A nanobody against an archaeal DUF424 family protein

Our target is a DUF424 family protein from a Candidatus Bathyarchaeota archaeon, and the sequence may represent just one domain.

Target sequence: MLNNVKTEDKEQAEICIKEWKIGVELIVAICDSELLGRKFSEGKLTIDIKDSFYGNTKASLKYGLERLKKATIANIVGEKIVGAAINEGLILRESVIFINGIPHAQVIR

The site we are looking at spans several strands, a short helical stretch and the adjoining loops. The binder is a nanobody of 121 residues, numbered sequentially along the chain rather than by an antibody scheme.

Starting binder: QVQLVESGGRLVQTGGSLRLSCAASGDTLSLDIMGWFRQAPGKEREFVAAISRDGTYTYYADSVAGRFTISRDNAKNTVALQMNSLKPEDTAIYYCAAARSVDSGEDSAYWGQGTQVTVSS

Predicted complex (target, then binder):
């Protein structure tokens, strides 16, 4: 089912997502879709948004938020996913760092 | 399939350091996230640390952040846990774990048999 995204979800393909499960831990990596494959640096801080970690499975922002709610460990990057996660109360604004204007957050529950 | 073998667990004093190692063998090409979990007597197994395939992303439980460092050597198919500033509450059996990519959607984690770490007062 994850590989058969509905037409509406494809047209709203706003994020890329990849997941891993180890025991009870669900690890989720999400980026805004337009950021995939890009690298940003500011001073000593660098973020490299690789498809090997953030995946190339595209999905809606709504789907990403649903998976983020279930994650016990998450890594998210981009204005869309980070902003939505803050609005949903899934991450704290204080946990967000910016690299060249791009927001990034790591969550461990 | 895949075998994970931990080593390095022993008795150390509070404030001491210890390095654990985990060697992976078998069908290791598809291993992705690797990590460490621990289980103290009478407690549930808990997450300690994890590391991505290329080593770029690391994750630590709050209880060990700043004291433990996870690292990975893909040429040797090993993952290590450097444990500094050890406390009695770090006493546990430490298990190595590894997951394949999630394309299948299955819980495809592999576990080692564990190595005992004991931190004395």
């Amino acid at each position: 089912m994850l590989n058969n995204v509905k037409t509406e979800d494809k047209e709203q393909a706003e994020i890329c997502i990849k997941e891993w499960k180890i025991g009870v831990e669900l690890i989720v990596a999400i980026c805004d879709s337009e950021l995939l494959g890009r690298k940003f640096s500011e001073g000593k801080l660098t973020i490299d948004i690789k498809d090997s970690f953030y995946g190339n499975t595209k999905a809606s922002l709504k789907y990403g938020l649903e998976r983020l709610k279930k994650a016990t460990i998450a890594n998210i990057v981009g204005e869309k996913i980070v902003g939505a996660a803050i609005n949903e109360g899934l991450i704290l604004r204080e946990s967000v760092i910016f690299i060249n204007g791009i927001p990034h957050a790591q969550v461990i529950r | 399939q895949v075998q994970l073998v931990e080593s390095g667990g022993r008795l150390v004093q509070t404030g001491g350091s210890l390095r654990l190692s985990c060697a992976a063998s078998g069908d290791t090409l598809s291993l992705d996230i690797m990590g460490w979990f621990r289980q103290a007597p009478g407690k549930e197994r808990e997450f300690v640390a994890a590391i991505s395939r290329d080593g770029t992303y690391t994750y630590y439980a709050d209880s060990v952040a700043g004291r433990f460092t996870i690292s990975r050597d893909n040429a040797k198919n090993t993952v290590a846990l450097q444990m500094n500033s050890l406390k009695p509450e770090d006493t546990a059996i430490y298990y190595c774990a590894a997951a394949r990519s999630v394309d299948s959607g299955e819980d495809s984690a592999y576990w080692g048999q564990g190595t005992q770490v004991t931190v004395s007062s």

On the target, keep your eye on the strand carrying K18, W20 and I22, the helical residues F53 and Y54, and the strand residues I73, N75 and Q106. Every structure and every effect on binding here is computed, and none is measured. Each round makes a mutation in the incumbent, the best binder so far, and compares the two.

We begin in CDR3 with A99G, which is predicted to disfavor binding. The binder's alanine rests against target I22, whereas glycine only grazes K21 and I22. Glycine has no side chain, so we probably lose a small but useful hydrophobic contact. A99 stays.

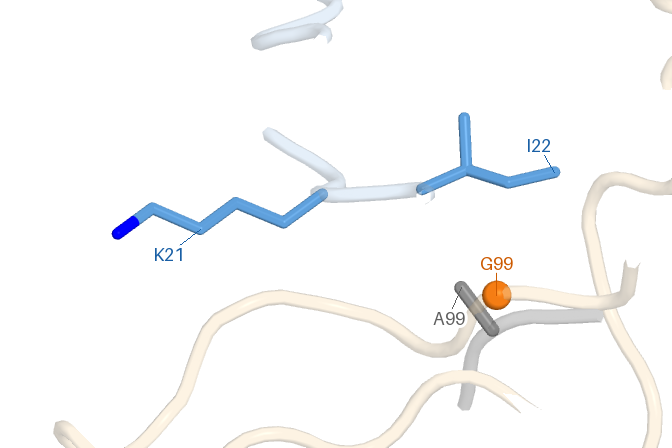
A99G beside target K21 and I22, with the old side chain in gray, the new one in orange and target residues in blue. Dashes in these pictures mark polar contacts in a single prediction; some don't hold up in repeat predictions, and the text doesn't count them.

With R100L, next door, the binder is predicted to grip the target about the same. Arginine and leucine both just brush target W20. Trading a charge for a hydrocarbon seems to matter little with so little contact, and we keep R100.

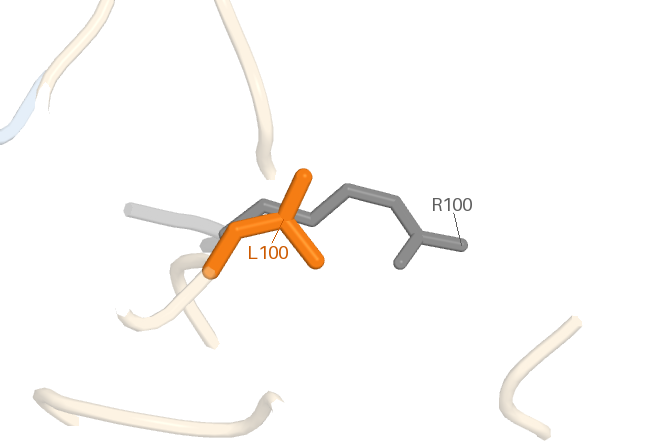
R100L in close-up, with no target residue near enough to be drawn.

Now to CDR2, where the S52L variant is predicted to be a weaker binder than the incumbent. Serine lies against target F53, and leucine reaches W20 as well. Elsewhere, binder S101 picks up target W20 and binder W111 picks up G23, but binder Y59 loses F53. The larger side chain may be disturbing the fit of its neighbors, and we leave it behind.

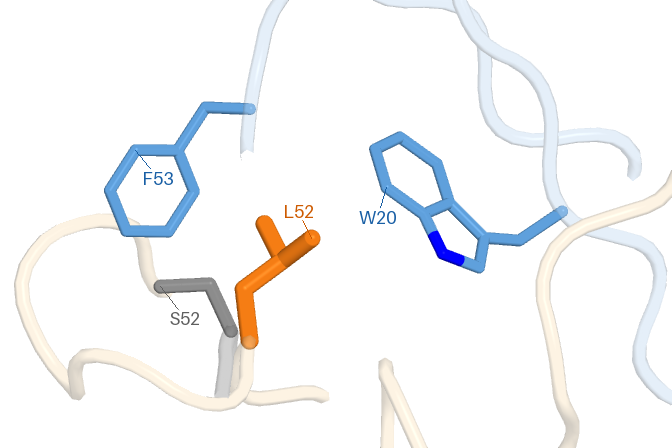
S52L with target W20 and F53.

At the same position, S52K sharply reduces predicted binding. Where serine sat against target F53, lysine leaves us without a trustworthy model of the complex. A long, positive side chain plausibly fits badly beside that ring, in a loop that also faces target K50. Serine remains.

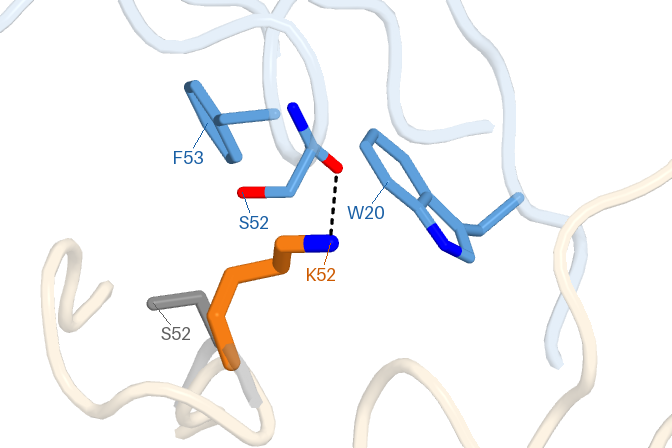
S52K with the target's W20, S52 and F53.

If R100Y goes ahead, we expect it to match the incumbent. Tyrosine skims target W20 just as arginine does, and although binder S101 now settles against W20, no advantage follows. Position 100 looks tolerant, and the incumbent stands.

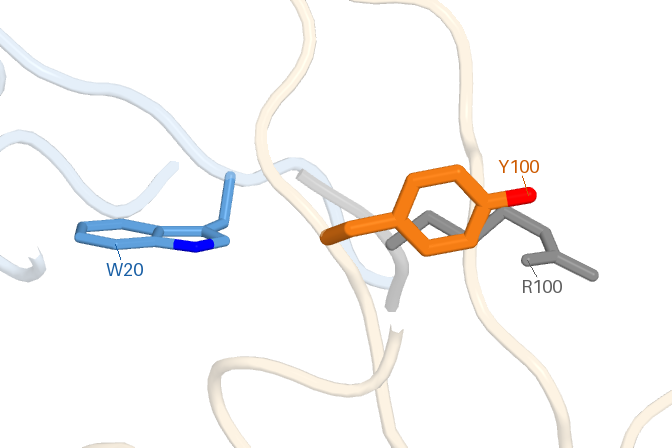
R100Y with target W20.

Further along CDR3, D107N has a neutral influence on predicted binding. The aspartate makes only glancing contact with target K21 and G23, and asparagine has no lasting contact at all. The negative charge appears dispensable, but removing it earns nothing, so D107 stays.

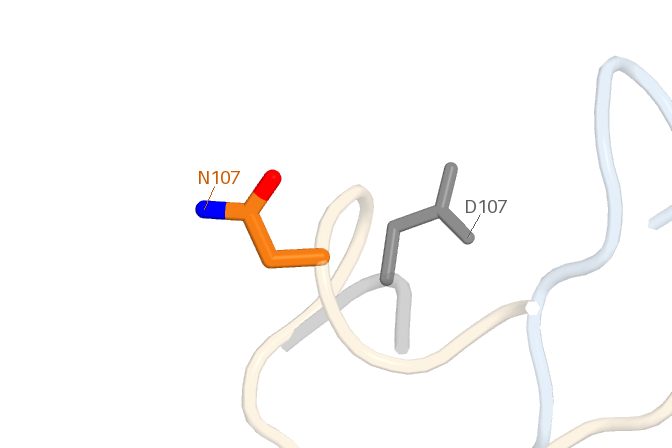
D107N with the old binder laid onto the new pose, and no target residue near enough to be drawn.

With D107A, the modelled grip is again about the same. Alanine gives up the faint contact with target K21 and G23, while binder S101 gains contact with W20. This side chain seems to lie outside the working interface, and we do not adopt the mutation.

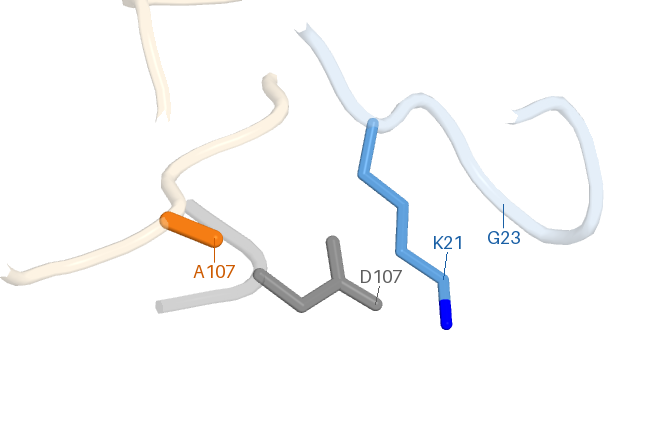
D107A with target K21 and G23.

Turning to CDR1, the I33W variant is computed to be the weaker binder. Isoleucine nestles against target W20 and I27, and tryptophan keeps both while adding F53. Binder V102 also gains target K21, but the backbone hydrogen bond from binder T58 to target Q106 disappears. The big ring may shift the way the nanobody sits, so extra contact need not mean a better fit. We keep I33.

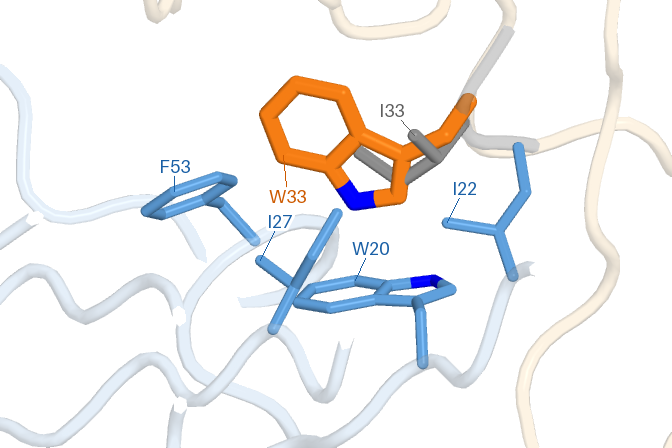
I33W with target W20, I22, I27 and F53.

Back in CDR2, S52D boosts predicted binding. Aspartate lies against target F53 just as serine does, so the contacts do not explain the gain. One possibility is that a short, negative side chain suits the neighborhood of target K50, although D52 forms no salt bridge in the model. That would fit the poor showing of both the bulkier leucine and the positive lysine. S52D becomes the incumbent.

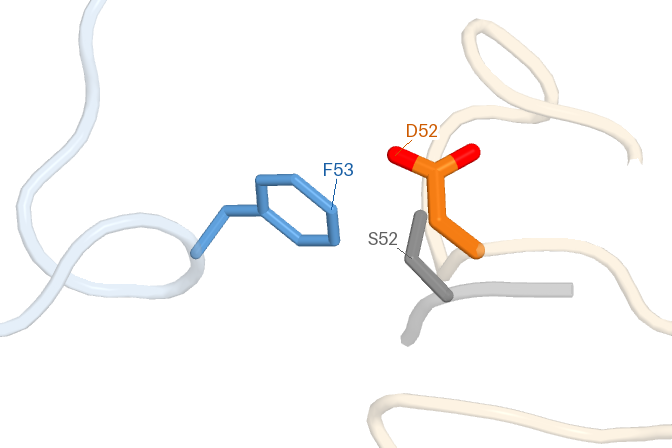
S52D with target F53.

If A99L goes ahead, the incumbent is predicted to remain by far the better binder. In the incumbent, alanine now touches both target W20 and I22, but with leucine no reliable arrangement of the complex emerges. Taken with the glycine result, this suggests a space that fits a methyl group and little more. A99 stays.

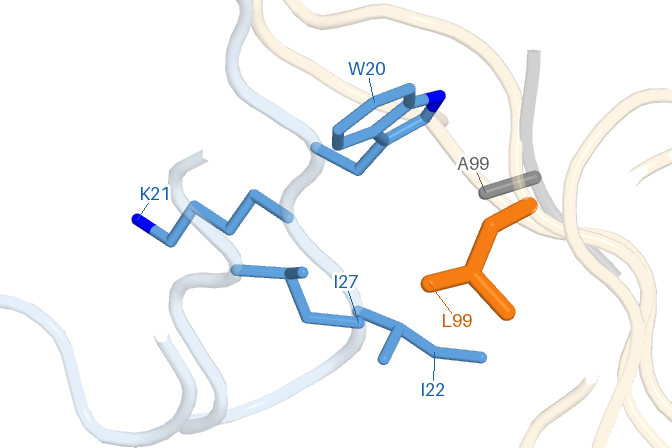
A99L with target W20, K21, I22 and I27.

I33K, in CDR1, strongly disfavors binding in the prediction. The incumbent's isoleucine now sits against target W20 and I22, and lysine yields no credible docking. Burying a charge among those hydrophobic side chains is probably costly, so we discard it.

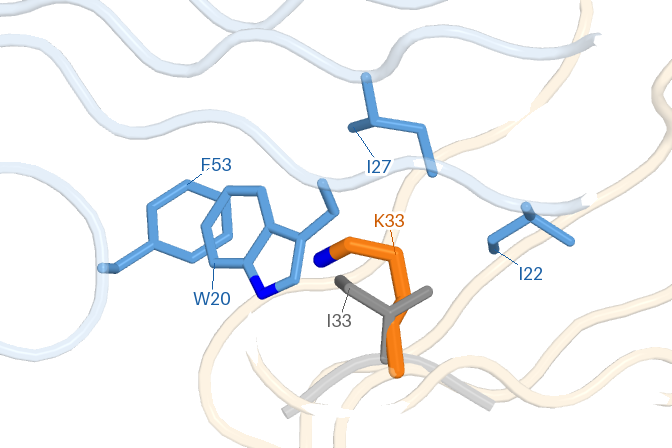
I33K with target W20, I22, I27 and F53.

With D32E, one residue earlier, the binder is expected to hold the target about equally well. Glutamate preserves the salt bridge to target K18, along with the hydrogen bond and packing to W20. Binder Y59 gains a hydrogen bond to target N75, while binder A99 loses W20. Either acid seems able to do this job, and we stay with aspartate.

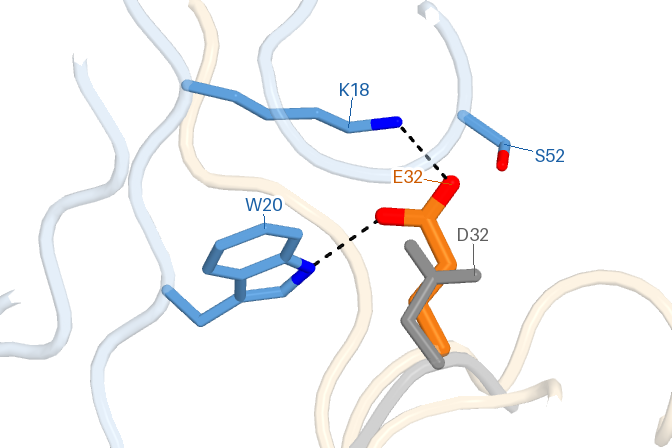
D32E with the target's K18, W20 and S52.

Against the incumbent, the I33R variant is predicted to be a much weaker binder. The isoleucine's contact with target W20 and I22 gives way to a complex that cannot be placed with any certainty. Arginine can stack on aromatic rings, but here its length and charge apparently outweigh that. The incumbent is unchanged.

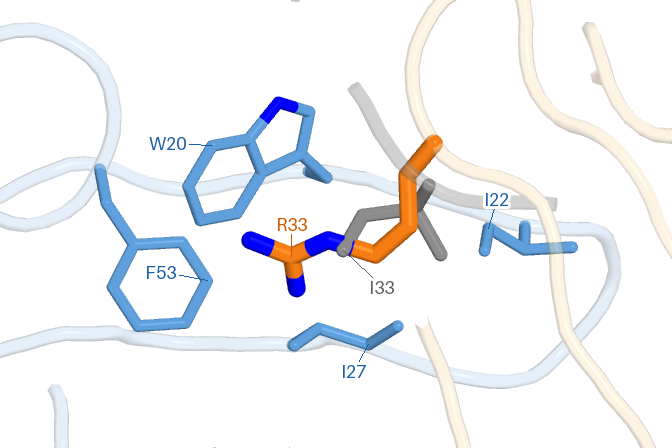
I33R with target W20, I22, I27 and F53.

In this binder, I33D also cuts predicted binding steeply. Once more we swap packing on target W20 and I22 for an unreliable model. Aspartate is short and negative, so neither excess length nor positive charge can be the whole problem. The patch seems to need a nonpolar partner of moderate size, and I33 stays.

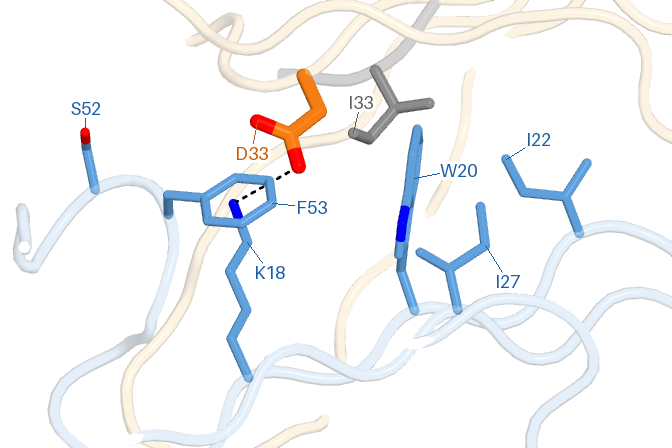
I33D with target K18, W20, I22, I27 and F53.

If we make D103E in CDR3, the incumbent is matched in the prediction. Aspartate hardly reaches target T57, and glutamate finds no consistent partner. This looks like another peripheral position, and we keep D103.

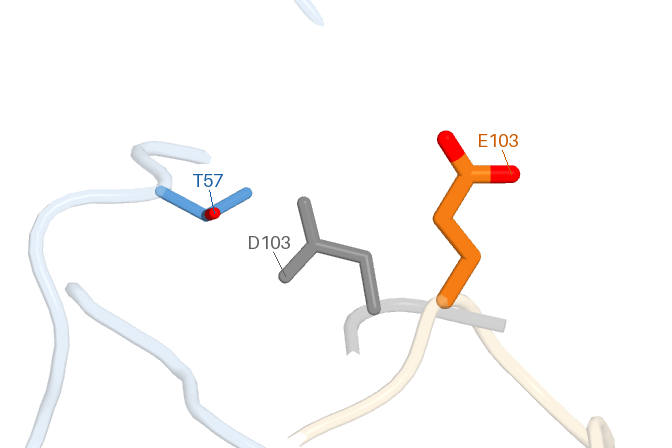
D103E with target T57.

D32L, in CDR1, heavily disfavors predicted binding. Leucine can supply neither the salt bridge to target K18 nor a side-chain hydrogen bond to W20, and no convincing complex is found. Since glutamate is tolerated, the acidic group is probably what counts. D32 stays.

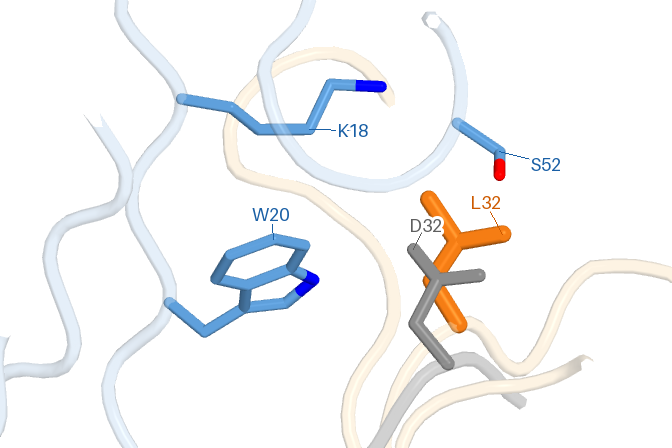
D32L with the target's K18, W20 and S52.

With Y57F in CDR2, the binder is predicted to grip the target better. Tyrosine packs against target F53, Y54 and N75 and hydrogen-bonds to Y54. Phenylalanine loses that bond, keeps the packing and adds target I47, while binder Y59 gains a hydrogen bond to N75. Without its hydroxyl, the ring may settle more comfortably into these largely hydrophobic surroundings. The incumbent is now S52D+Y57F.

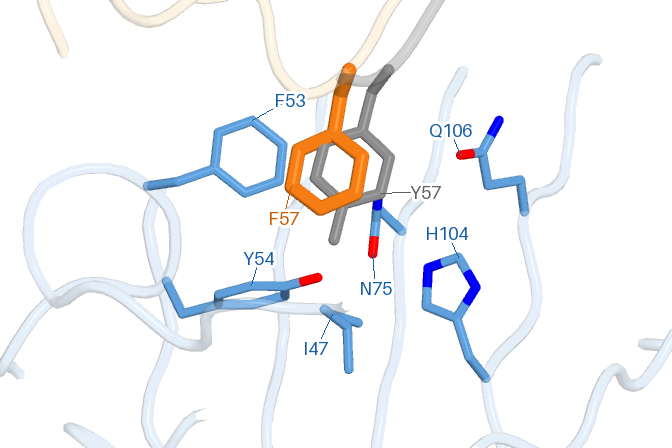
Y57F with target I47, F53, Y54 and N75.

Two residues along, the Y59F variant is predicted to be stronger than the incumbent. Tyrosine contacts target I73, Q106 and I108 and hydrogen-bonds to N75. Phenylalanine gives up that bond and I108, keeps I73 and Q106, and packs against F53 and N75. The backbone hydrogen bond from binder T58 to target Q106 also returns. Better seating of the ring and the adjacent backbone plausibly outweighs the lost hydroxyl, and we carry Y59F forward.

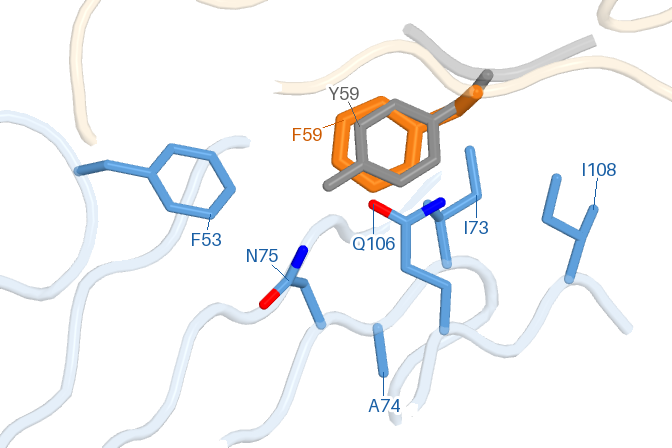
Y59F with target F53, I73, N75, Q106 and I108.

The best design overall is therefore S52D+Y57F+Y59F. Its interface is modelled with confidence, and it is predicted to bind far better than the starting nanobody.

Final binder: QVQLVESGGRLVQTGGSLRLSCAASGDTLSLDIMGWFRQAPGKEREFVAAIDRDGTFTFYADSVAGRFTISRDNAKNTVALQMNSLKPEDTAIYYCAAARSVDSGEDSAYWGQGTQVTVSS

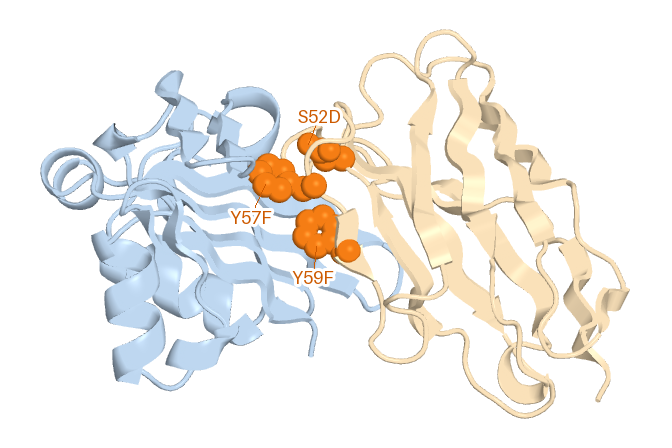
The whole final complex, with the target in pale blue, the binder in pale orange and the side chains that differ from the start as orange spheres.

So what does this target want? Around its K18, W20 and I22, the predictions favor an acid at binder position 32, isoleucine at 33 and alanine at 99. Binder framework residues F37 and W111 also pack against target I22, and F47 against I73, though we never vary them.

Around target F53, the predictions favor aspartate at binder position 52 and phenylalanines at 57 and 59, where the tyrosine hydroxyls are better left off. Binder D54 pairs with target K50 and the T58 backbone bonds to Q106, both also untested. Binder positions 100, 103 and 107 seem to offer little either way.

The predictions warn against removing the acid at binder position 32, putting a charge or a large ring at 33, shrinking or enlarging 99, and placing a bulky or positive side chain at 52. They favor compact side chains that fit the target's hydrophobic patches, with acids placed near its lysines.